# A nanobody against a Paenibacillus TetR-family regulator

The starting nanobody lies across the helices of a TetR-family transcriptional regulator from Paenibacillus, using both its CDRs and its framework.

Target: MERQIEKQHQMRQKLTNRLLLHVRKNGFQGLKMDEISKIMDISRATLYKYFSTKEDIITFIVSAFVEYIHEIIEDSDSDQLFVQRFQQTFEQTILLKEYITDIFLRELENSYPENYERLKEAMKQREDQELAFYDEGIKEGFFNKIDGRLIIMQDEILSNVLDVKYLMENHLTVYQVLFDYYTLKKFQLFKPDKIKMMDDNLMIPRIEHMAQKISKNLY

Starting nanobody: EVQLVESGGGLVQAGGSLRLSCAASGFDIDNYLETWYRQAPGKEREWVAAIYDNSYIYYADSVKGRFTISRDNSKNTVYLQMNSLKPEDTAVYYCNVIPDIYDLPSKDYWGQGTQVTVSS

Backbone model:
Amino acid sequence: MERQIEKQHQMRQKLTNRLLLHVRKNGFQGLKMDEISKIMDISRATLYKYFSTKEDIITFIVSAFVEYIHEIIEDSDSDQLFVQRFQQTFEQTILLKEYITDIFLRELENSYPENYERLKEAMKQREDQELAFYDEGIKEGFFNKIDGRLIIMQDEILSNVLDVKYLMENHLTVYQVLFDYYTLKKFQLFKPDKIKMMDDNLMIPRIEHMAQKISKNLY
Amino acid sequence: EVQLVESGGGLVQAGGSLRLSCAASGFDIDNYLETWYRQAPGKEREWVAAIYDNSYIYYADSVKGRFTISRDNSKNTVYLQMNSLKPEDTAVYYCNVIPDIYDLPSKDYWGQGTQVTVSS
């Protein structure tokens, strides 16, 4: 019983992973179950074995996003050094912008408002945790006195710079942009005597991984 | 159940070699970013080597030319070959993986660590 439930959940994850890039990039409102089965590379009969409706699939996706958001909020209270928590927060910001696209949110609100509200509430909880982190940095003497709301708003620049036209015209790679933005936030936020405590090399494999995947999606 | 199990640690003389393994179960390690970290007593955890898609391999400056990271997807295992070991390589070595960023999100997975001790 428990092994069968776990096996079915793992299959749902595998099938959903095949659909995610399409849903995040193009949305889901125009998709029919026939088209979904083709994207997942399975028969309609097999699709219905795991998901009864399109709403079931989208609910599964939203639940995974909400669970992830709750996990990263919980992890932020760990025993990590403050400079490592900054690096973790930076990576999570990039990942969340890639996971939860504007088109997905808009179509979710229009089609499945209960799922939209679940996701919106989780995103709000993460924003509150980020604000608390920035306030903690100021209180503990790590950060310059900068309004955390401005820092969160500044992260919206990523959608402008992770753009094919911008990158091509300026001869930039996704890696260069992400690492430069990491460097920008570091120097904006940290007091000079605290910057020396940070090992930027910890970010290299993680930013490279994100950059390779984001580049494939852009081009 | 997702698990990462490190093995291959031990006591070795300076100049010697060890091969660490990170075996994954409960998921396929294919298309995951695997990173080896190490932490010596009283020191910060530091990055050692990373591998993604067999095509992207990175090393920390302190281990370049001495350590080699590799992946065997048929065994669902990542390896760290450590040659020319020095006393300063003494640490607990941890395996860390993160999934493809376009898959359903999950937190990092960590192994329990394996002790490497290099005597002078």

Numbering is sequential along each chain, with no antibody scheme applied. The binder's CDR1, CDR2 and framework cover the target helix around P205, R206 and H209. CDR3 reaches further, placing I101 against target L95 and K213, Y102 near target L21 and R24, and L104 beside target L20 and A64. All structures and outcomes here are computed, and none is confirmed by experiment.

Each variant is compared with the parent sequence, the best design up to that point.

## N to Q at position 96

Binder N96, at the base of CDR3, hydrogen-bonds to target R206. Glutamine leaves the prediction about level and is not kept. It only grazes R206, while binder L33 picks up contact with that arginine, perhaps compensating.

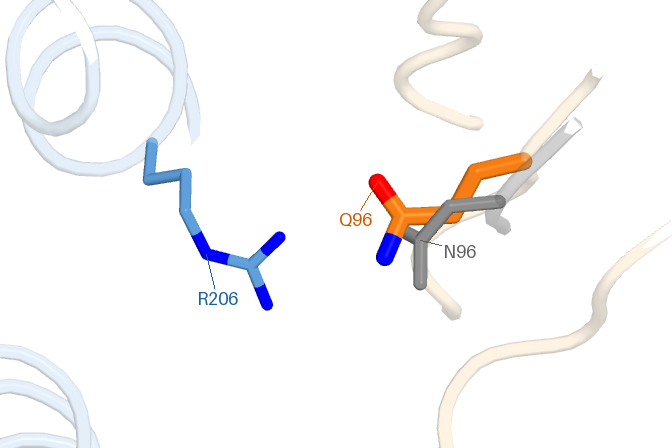
N to Q at position 96, with the old side chain gray, the new one orange and target R206 blue. Only one of the repeated predictions is pictured each time, with dashes for its possible hydrogen bonds; the description keeps to bonds found in a majority of the models.

## L to W at position 104

In CDR3, L104 touches target Q13, T16, L20, F60 and A64, and its backbone hydrogen-bonds to N17. With tryptophan the modelled interaction is essentially unchanged, so leucine stays. The indole reaches target F65, Y68 and Y99 but gives up T16, L20 and F60, apparently an even trade.

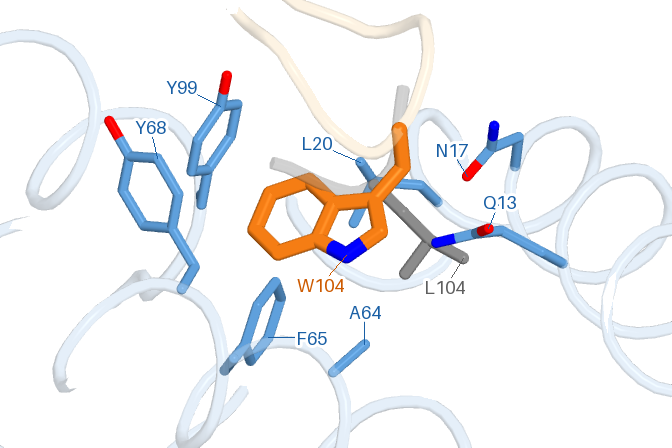
L to W at position 104, among target L20, F65, Y68 and Y99.

## Y to H at position 56

Y56 in CDR2 rests against target Q212 and hydrogen-bonds to it. Histidine comes out neither ahead nor behind and is not adopted. It contacts target E208 instead, suggesting that the Q212 bond is dispensable.

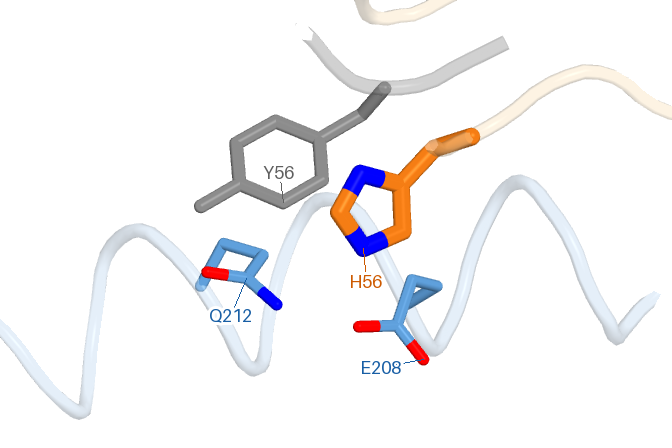
Y to H at position 56, beside target E208 and Q212.

## S to Y at position 106

S106 in CDR3 only brushes target Y68. The tyrosine variant is expected to be a much stronger binder and becomes the parent sequence. Its ring lies against target Y68 and L95, and it hydrogen-bonds to E91. It probably fills space that serine leaves empty, outweighing a lost bond between binder Y37 and target R206.

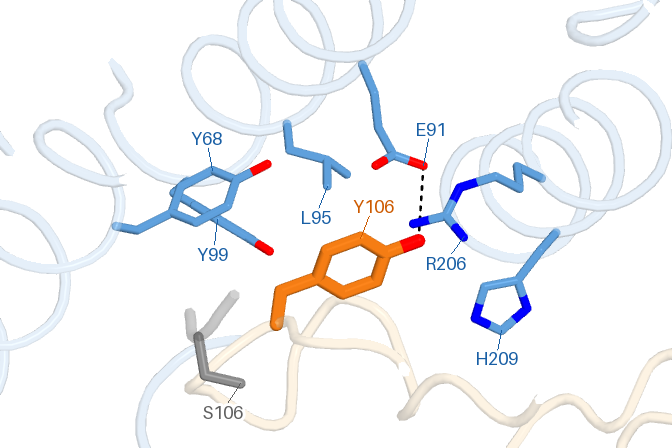
S to Y at position 106, with target Y68, E91 and L95.

## P to L at position 105

In this parent sequence, CDR3's P105 touches target Q13. Leucine is expected to hurt, and proline stays. Leucine still meets Q13, while some framework contacts slip away. Proline may help by holding the loop's shape.

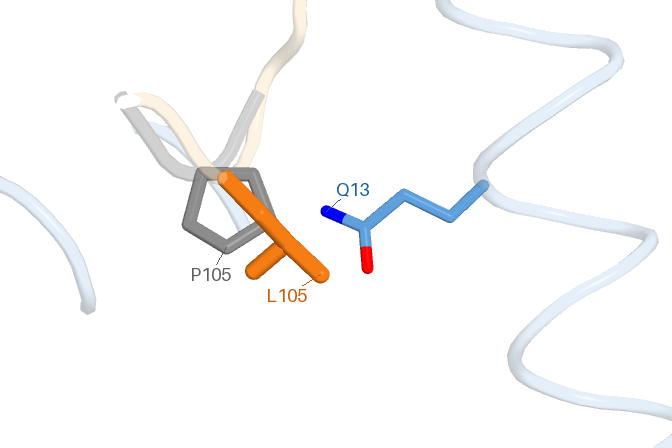
P to L at position 105, near target Q13.

## L to F at position 104

Binder L104 now sits against target L20, F65 and Y99. Phenylalanine comes out ahead in the prediction and is carried forward. It keeps those neighbors and the backbone bond to target N17, and adds Q13, A64 and Y68. The ring seems to fill this largely hydrophobic pocket well, reaching Y68 without surrendering L20 as tryptophan does.

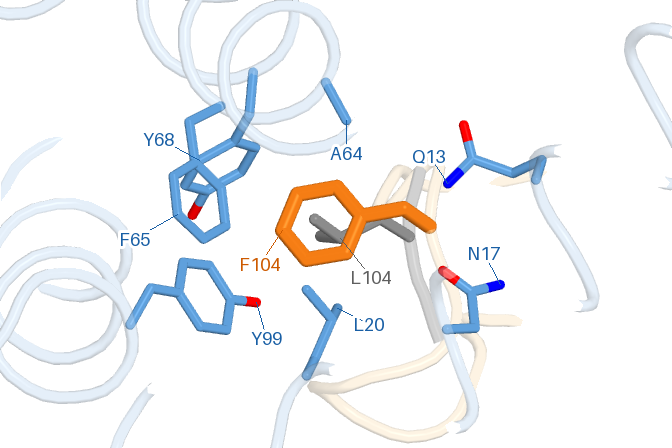
L to F at position 104, among target L20, A64, F65, Y68 and Y99.

## P to L at position 105, beside F104

With phenylalanine next door, binder P105 makes only glancing contact with target Q13. On substituting leucine, the modelled interaction gets much weaker, so proline is retained. Leucine actually touches Q13 more fully, which points to backbone geometry as the likelier problem.

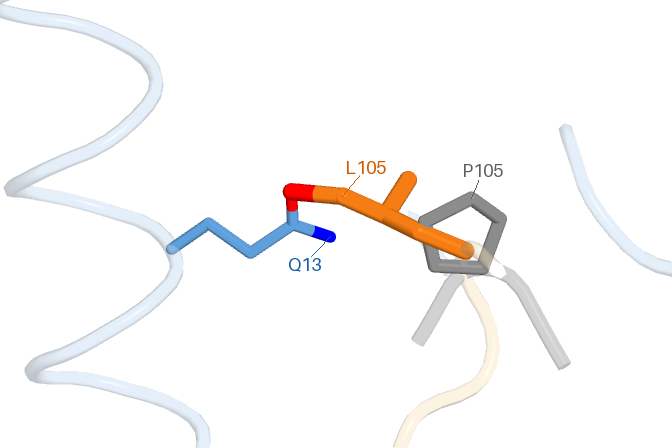
P to L at position 105, alongside target Q13.

## Y to L at position 102

Y102 in CDR3 contacts target L21, R24 and Y99 and hydrogen-bonds to E98 and N217. Leucine falls far behind in the prediction and is dropped. It moves toward target N17, L20 and F65, and the binder loses backbone bonds at P99, I101 and F104. Tyrosine's ring and hydroxyl probably anchor the surrounding loop.

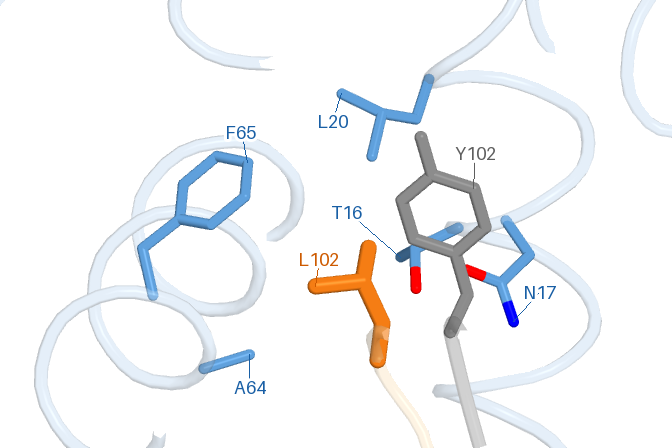
Y to L at position 102, with the old binder laid onto the new pose near target N17, L20 and F65.

## Y to A at position 106

Binder Y106 engages target Y68, E91 and L95. The alanine variant is expected to be a weaker binder, so tyrosine remains. The methyl group scarcely reaches Y68 or L95 and the E91 bond is gone, supporting the idea that this site rewards reach.

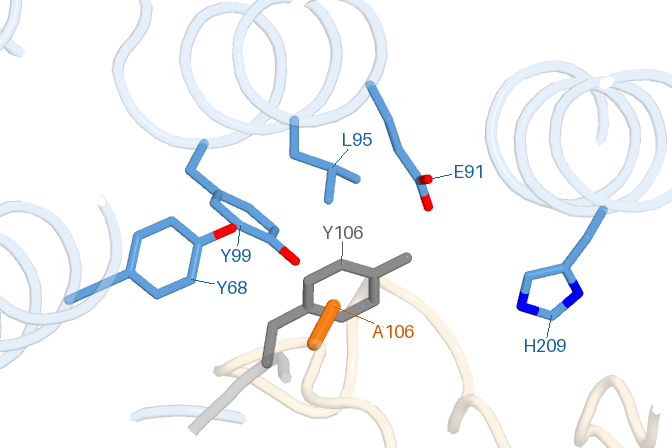
Y to A at position 106, with target Y68, E91 and L95.

## Y to G at position 52

Y52 in CDR2 leans on target H209. Glycine makes little predicted difference and is not kept. It has no stable target contact, but binder D53 gains a salt bridge to target K213 and binder N54 meets target Q212, possibly offsetting the missing ring.

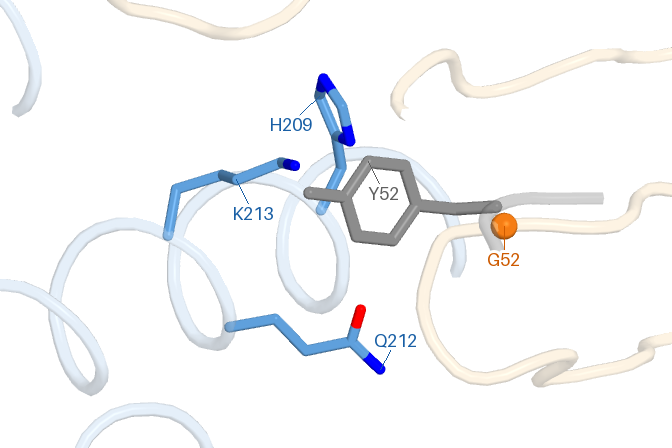
Y to G at position 52, near target H209, Q212 and K213.

## F to I at position 104

Binder F104 spans target Q13, L20, A64, F65, Y68 and Y99. Isoleucine is expected to hurt badly and is discarded. It loses Q13 and Y68, and binder Y106 loses its bond to target E91. Branching next to the backbone may suit the pocket poorly.

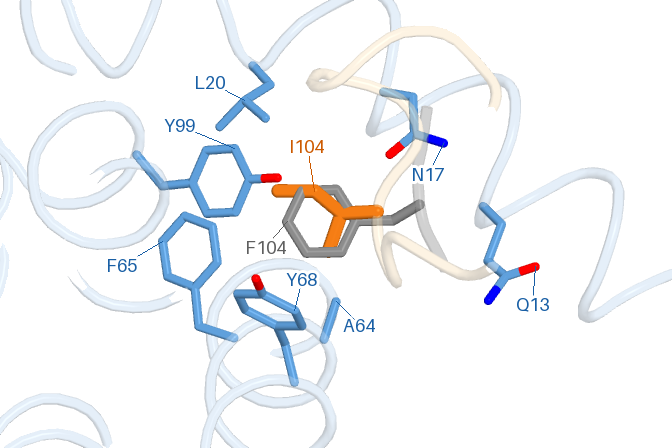
F to I at position 104, among target Q13, L20, F65 and Y68.

## I to Q at position 101

I101 in CDR3 nestles against target L95 and K213, with a backbone bond to target Y99. Glutamine makes the modelled interaction far weaker, and isoleucine stays. The new residue finds no lasting contact and the binder shifts, plausibly because an amide cannot replace a nonpolar anchor.

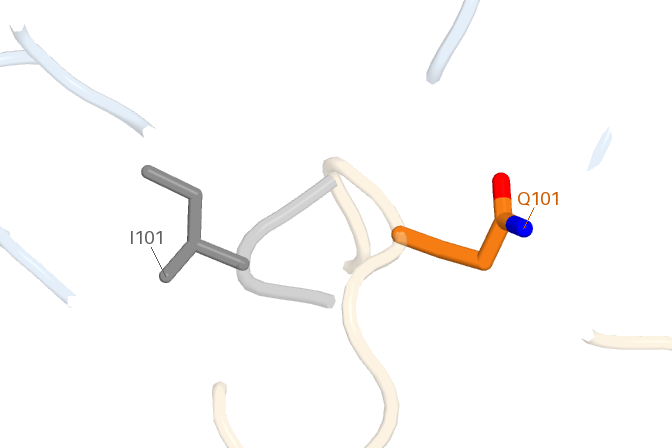
I to Q at position 101, with the old binder laid onto the new pose and no target residue close enough to draw.

## Y to F at position 52

This substitution removes the hydroxyl from binder Y52, which touches target H209. The prediction hardly moves, and the parent sequence stands. Phenylalanine contacts both H209 and target Q212, so the hydroxyl appears unnecessary.

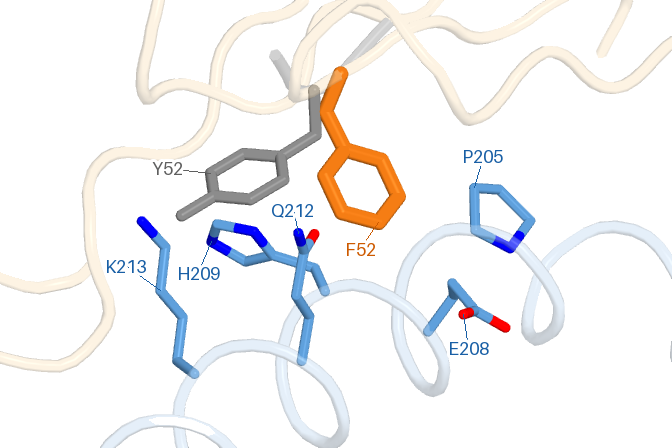
Y to F at position 52, beside target H209 and Q212.

## F to Y at position 104

Here a hydroxyl is added to binder F104, in the pocket lined by target L20, F65, Y68 and Y99. The variant comes out far behind in the prediction and is set aside. Tyrosine hydrogen-bonds to target T16 but leaves Y68 and Y99, and its backbone bond switches from N17 to Q13. Satisfying the hydroxyl seems to pull the ring from its seat.

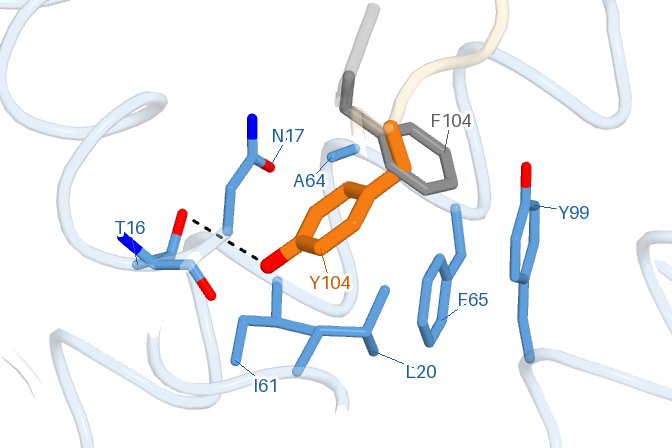
F to Y at position 104, with target T16, N17, L20 and F65.

## I to W at position 98

I98 in CDR3 lies against target R206 and H209. The tryptophan variant is expected to be a much weaker binder and is not retained. It adds target E91 and M210, but binder W47, Y58 and Y102 each give up a contact. Its bulk may disturb the wider fit.

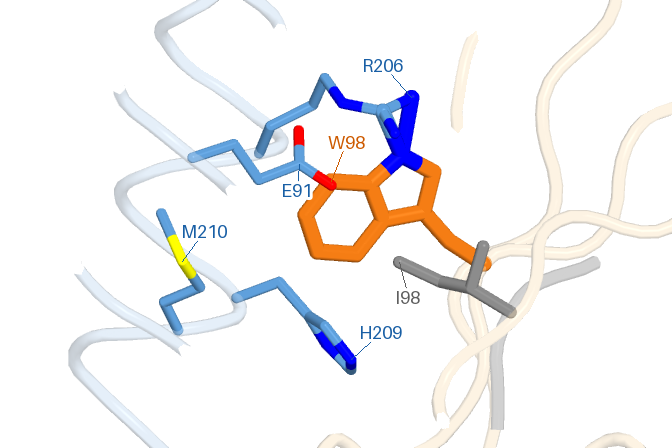
I to W at position 98, among target E91, R206, H209 and M210.

## Y to L at position 52

Binder Y52 still rests on target H209. Leucine is expected to help, and it enters the parent sequence. It touches target E208, H209 and Q212, while binder Y102 gains a hydrogen bond to target R24. A compact aliphatic group may follow this helix better than either ring, while offering packing that glycine cannot.

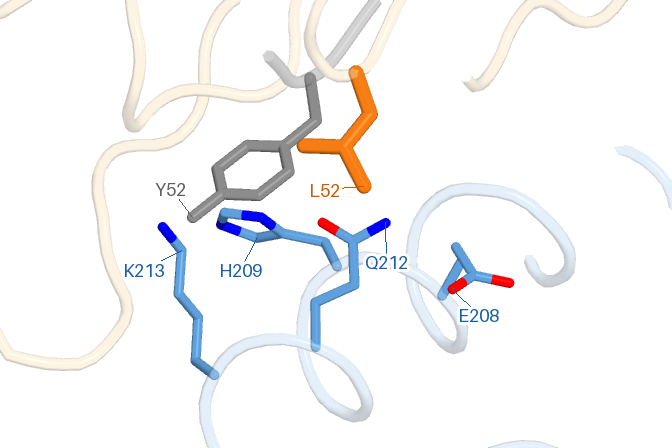
Y to L at position 52, against target E208, H209 and Q212.

## F to G at position 104

Glycine removes the binder ring lodged among target L20, F65, Y68 and Y99. The modelled interaction gets far weaker, so phenylalanine stays. The variant cannot be placed reliably on the target, leaving no contacts to interpret, though an empty pocket and a looser loop are plausible causes.

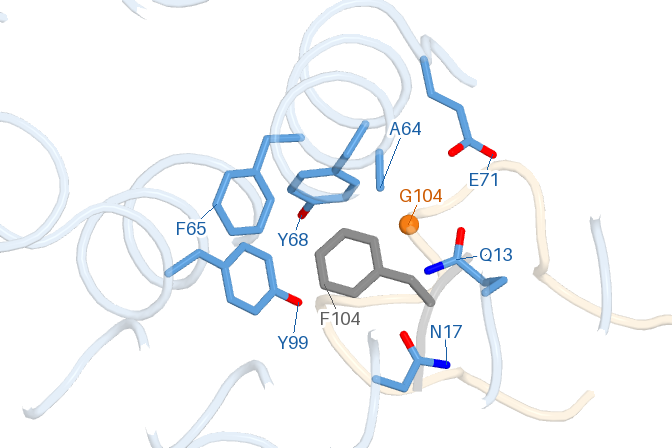
F to G at position 104, with the variant laid onto the earlier design's pose near target F65, Y68 and Y99.

## K to H at position 107

K107 in CDR3 only skims target E71. Histidine comes out behind in the prediction and is not kept. It forms a hydrogen bond to E71, so the contacts do not explain the loss.

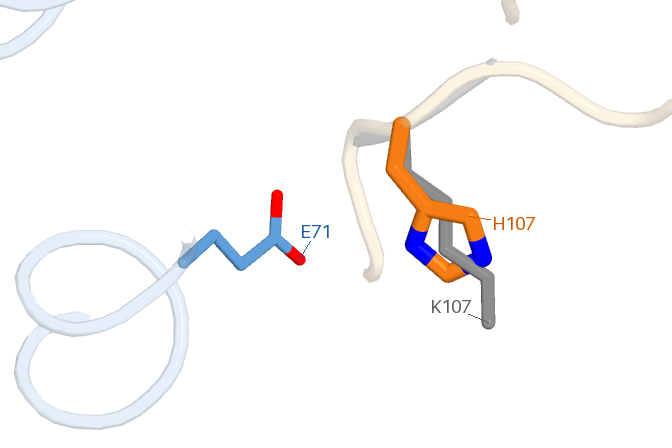
K to H at position 107, beside target E71.

## The final design and what the target wants

The best design combines S to Y at position 106, L to F at position 104 and Y to L at position 52. It is expected to be a much stronger binder than the starting nanobody, and its interface is predicted with confidence.

Final nanobody: EVQLVESGGGLVQAGGSLRLSCAASGFDIDNYLETWYRQAPGKEREWVAAILDNSYIYYADSVKGRFTISRDNSKNTVYLQMNSLKPEDTAVYYCNVIPDIYDFPYKDYWGQGTQVTVSS

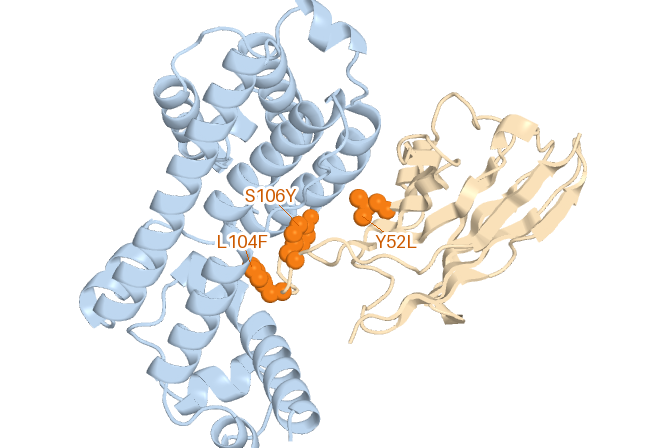
The final complex, with the target pale blue, the binder pale orange and the side chains that differ from the start as orange spheres.

The predictions favor an interface carried by CDR3. They prefer nonpolar isoleucine at binder position 101 against target L95, and tyrosine at 102 bonding to target R24, E98 and N217. At 104 they favor phenylalanine's plain ring in the pocket between target L20 and Y68, followed by proline at 105 and a tyrosine at 106 that reaches target Y68 and E91. Binder D100 and D108, never varied here, form salt bridges with target K213 and R206, respectively.

CDR2 is more tolerant, with leucine preferred at 52 and tyrosine or histidine accepted at 56. The predictions disfavor glycine, isoleucine or tyrosine at 104, leucine at 102 or 105, glutamine at 101, a small residue at 106, tryptophan at 98 and histidine at 107. Several of these make new contacts or hydrogen bonds, so any local gain has to be weighed against what the rest of the interface gives up.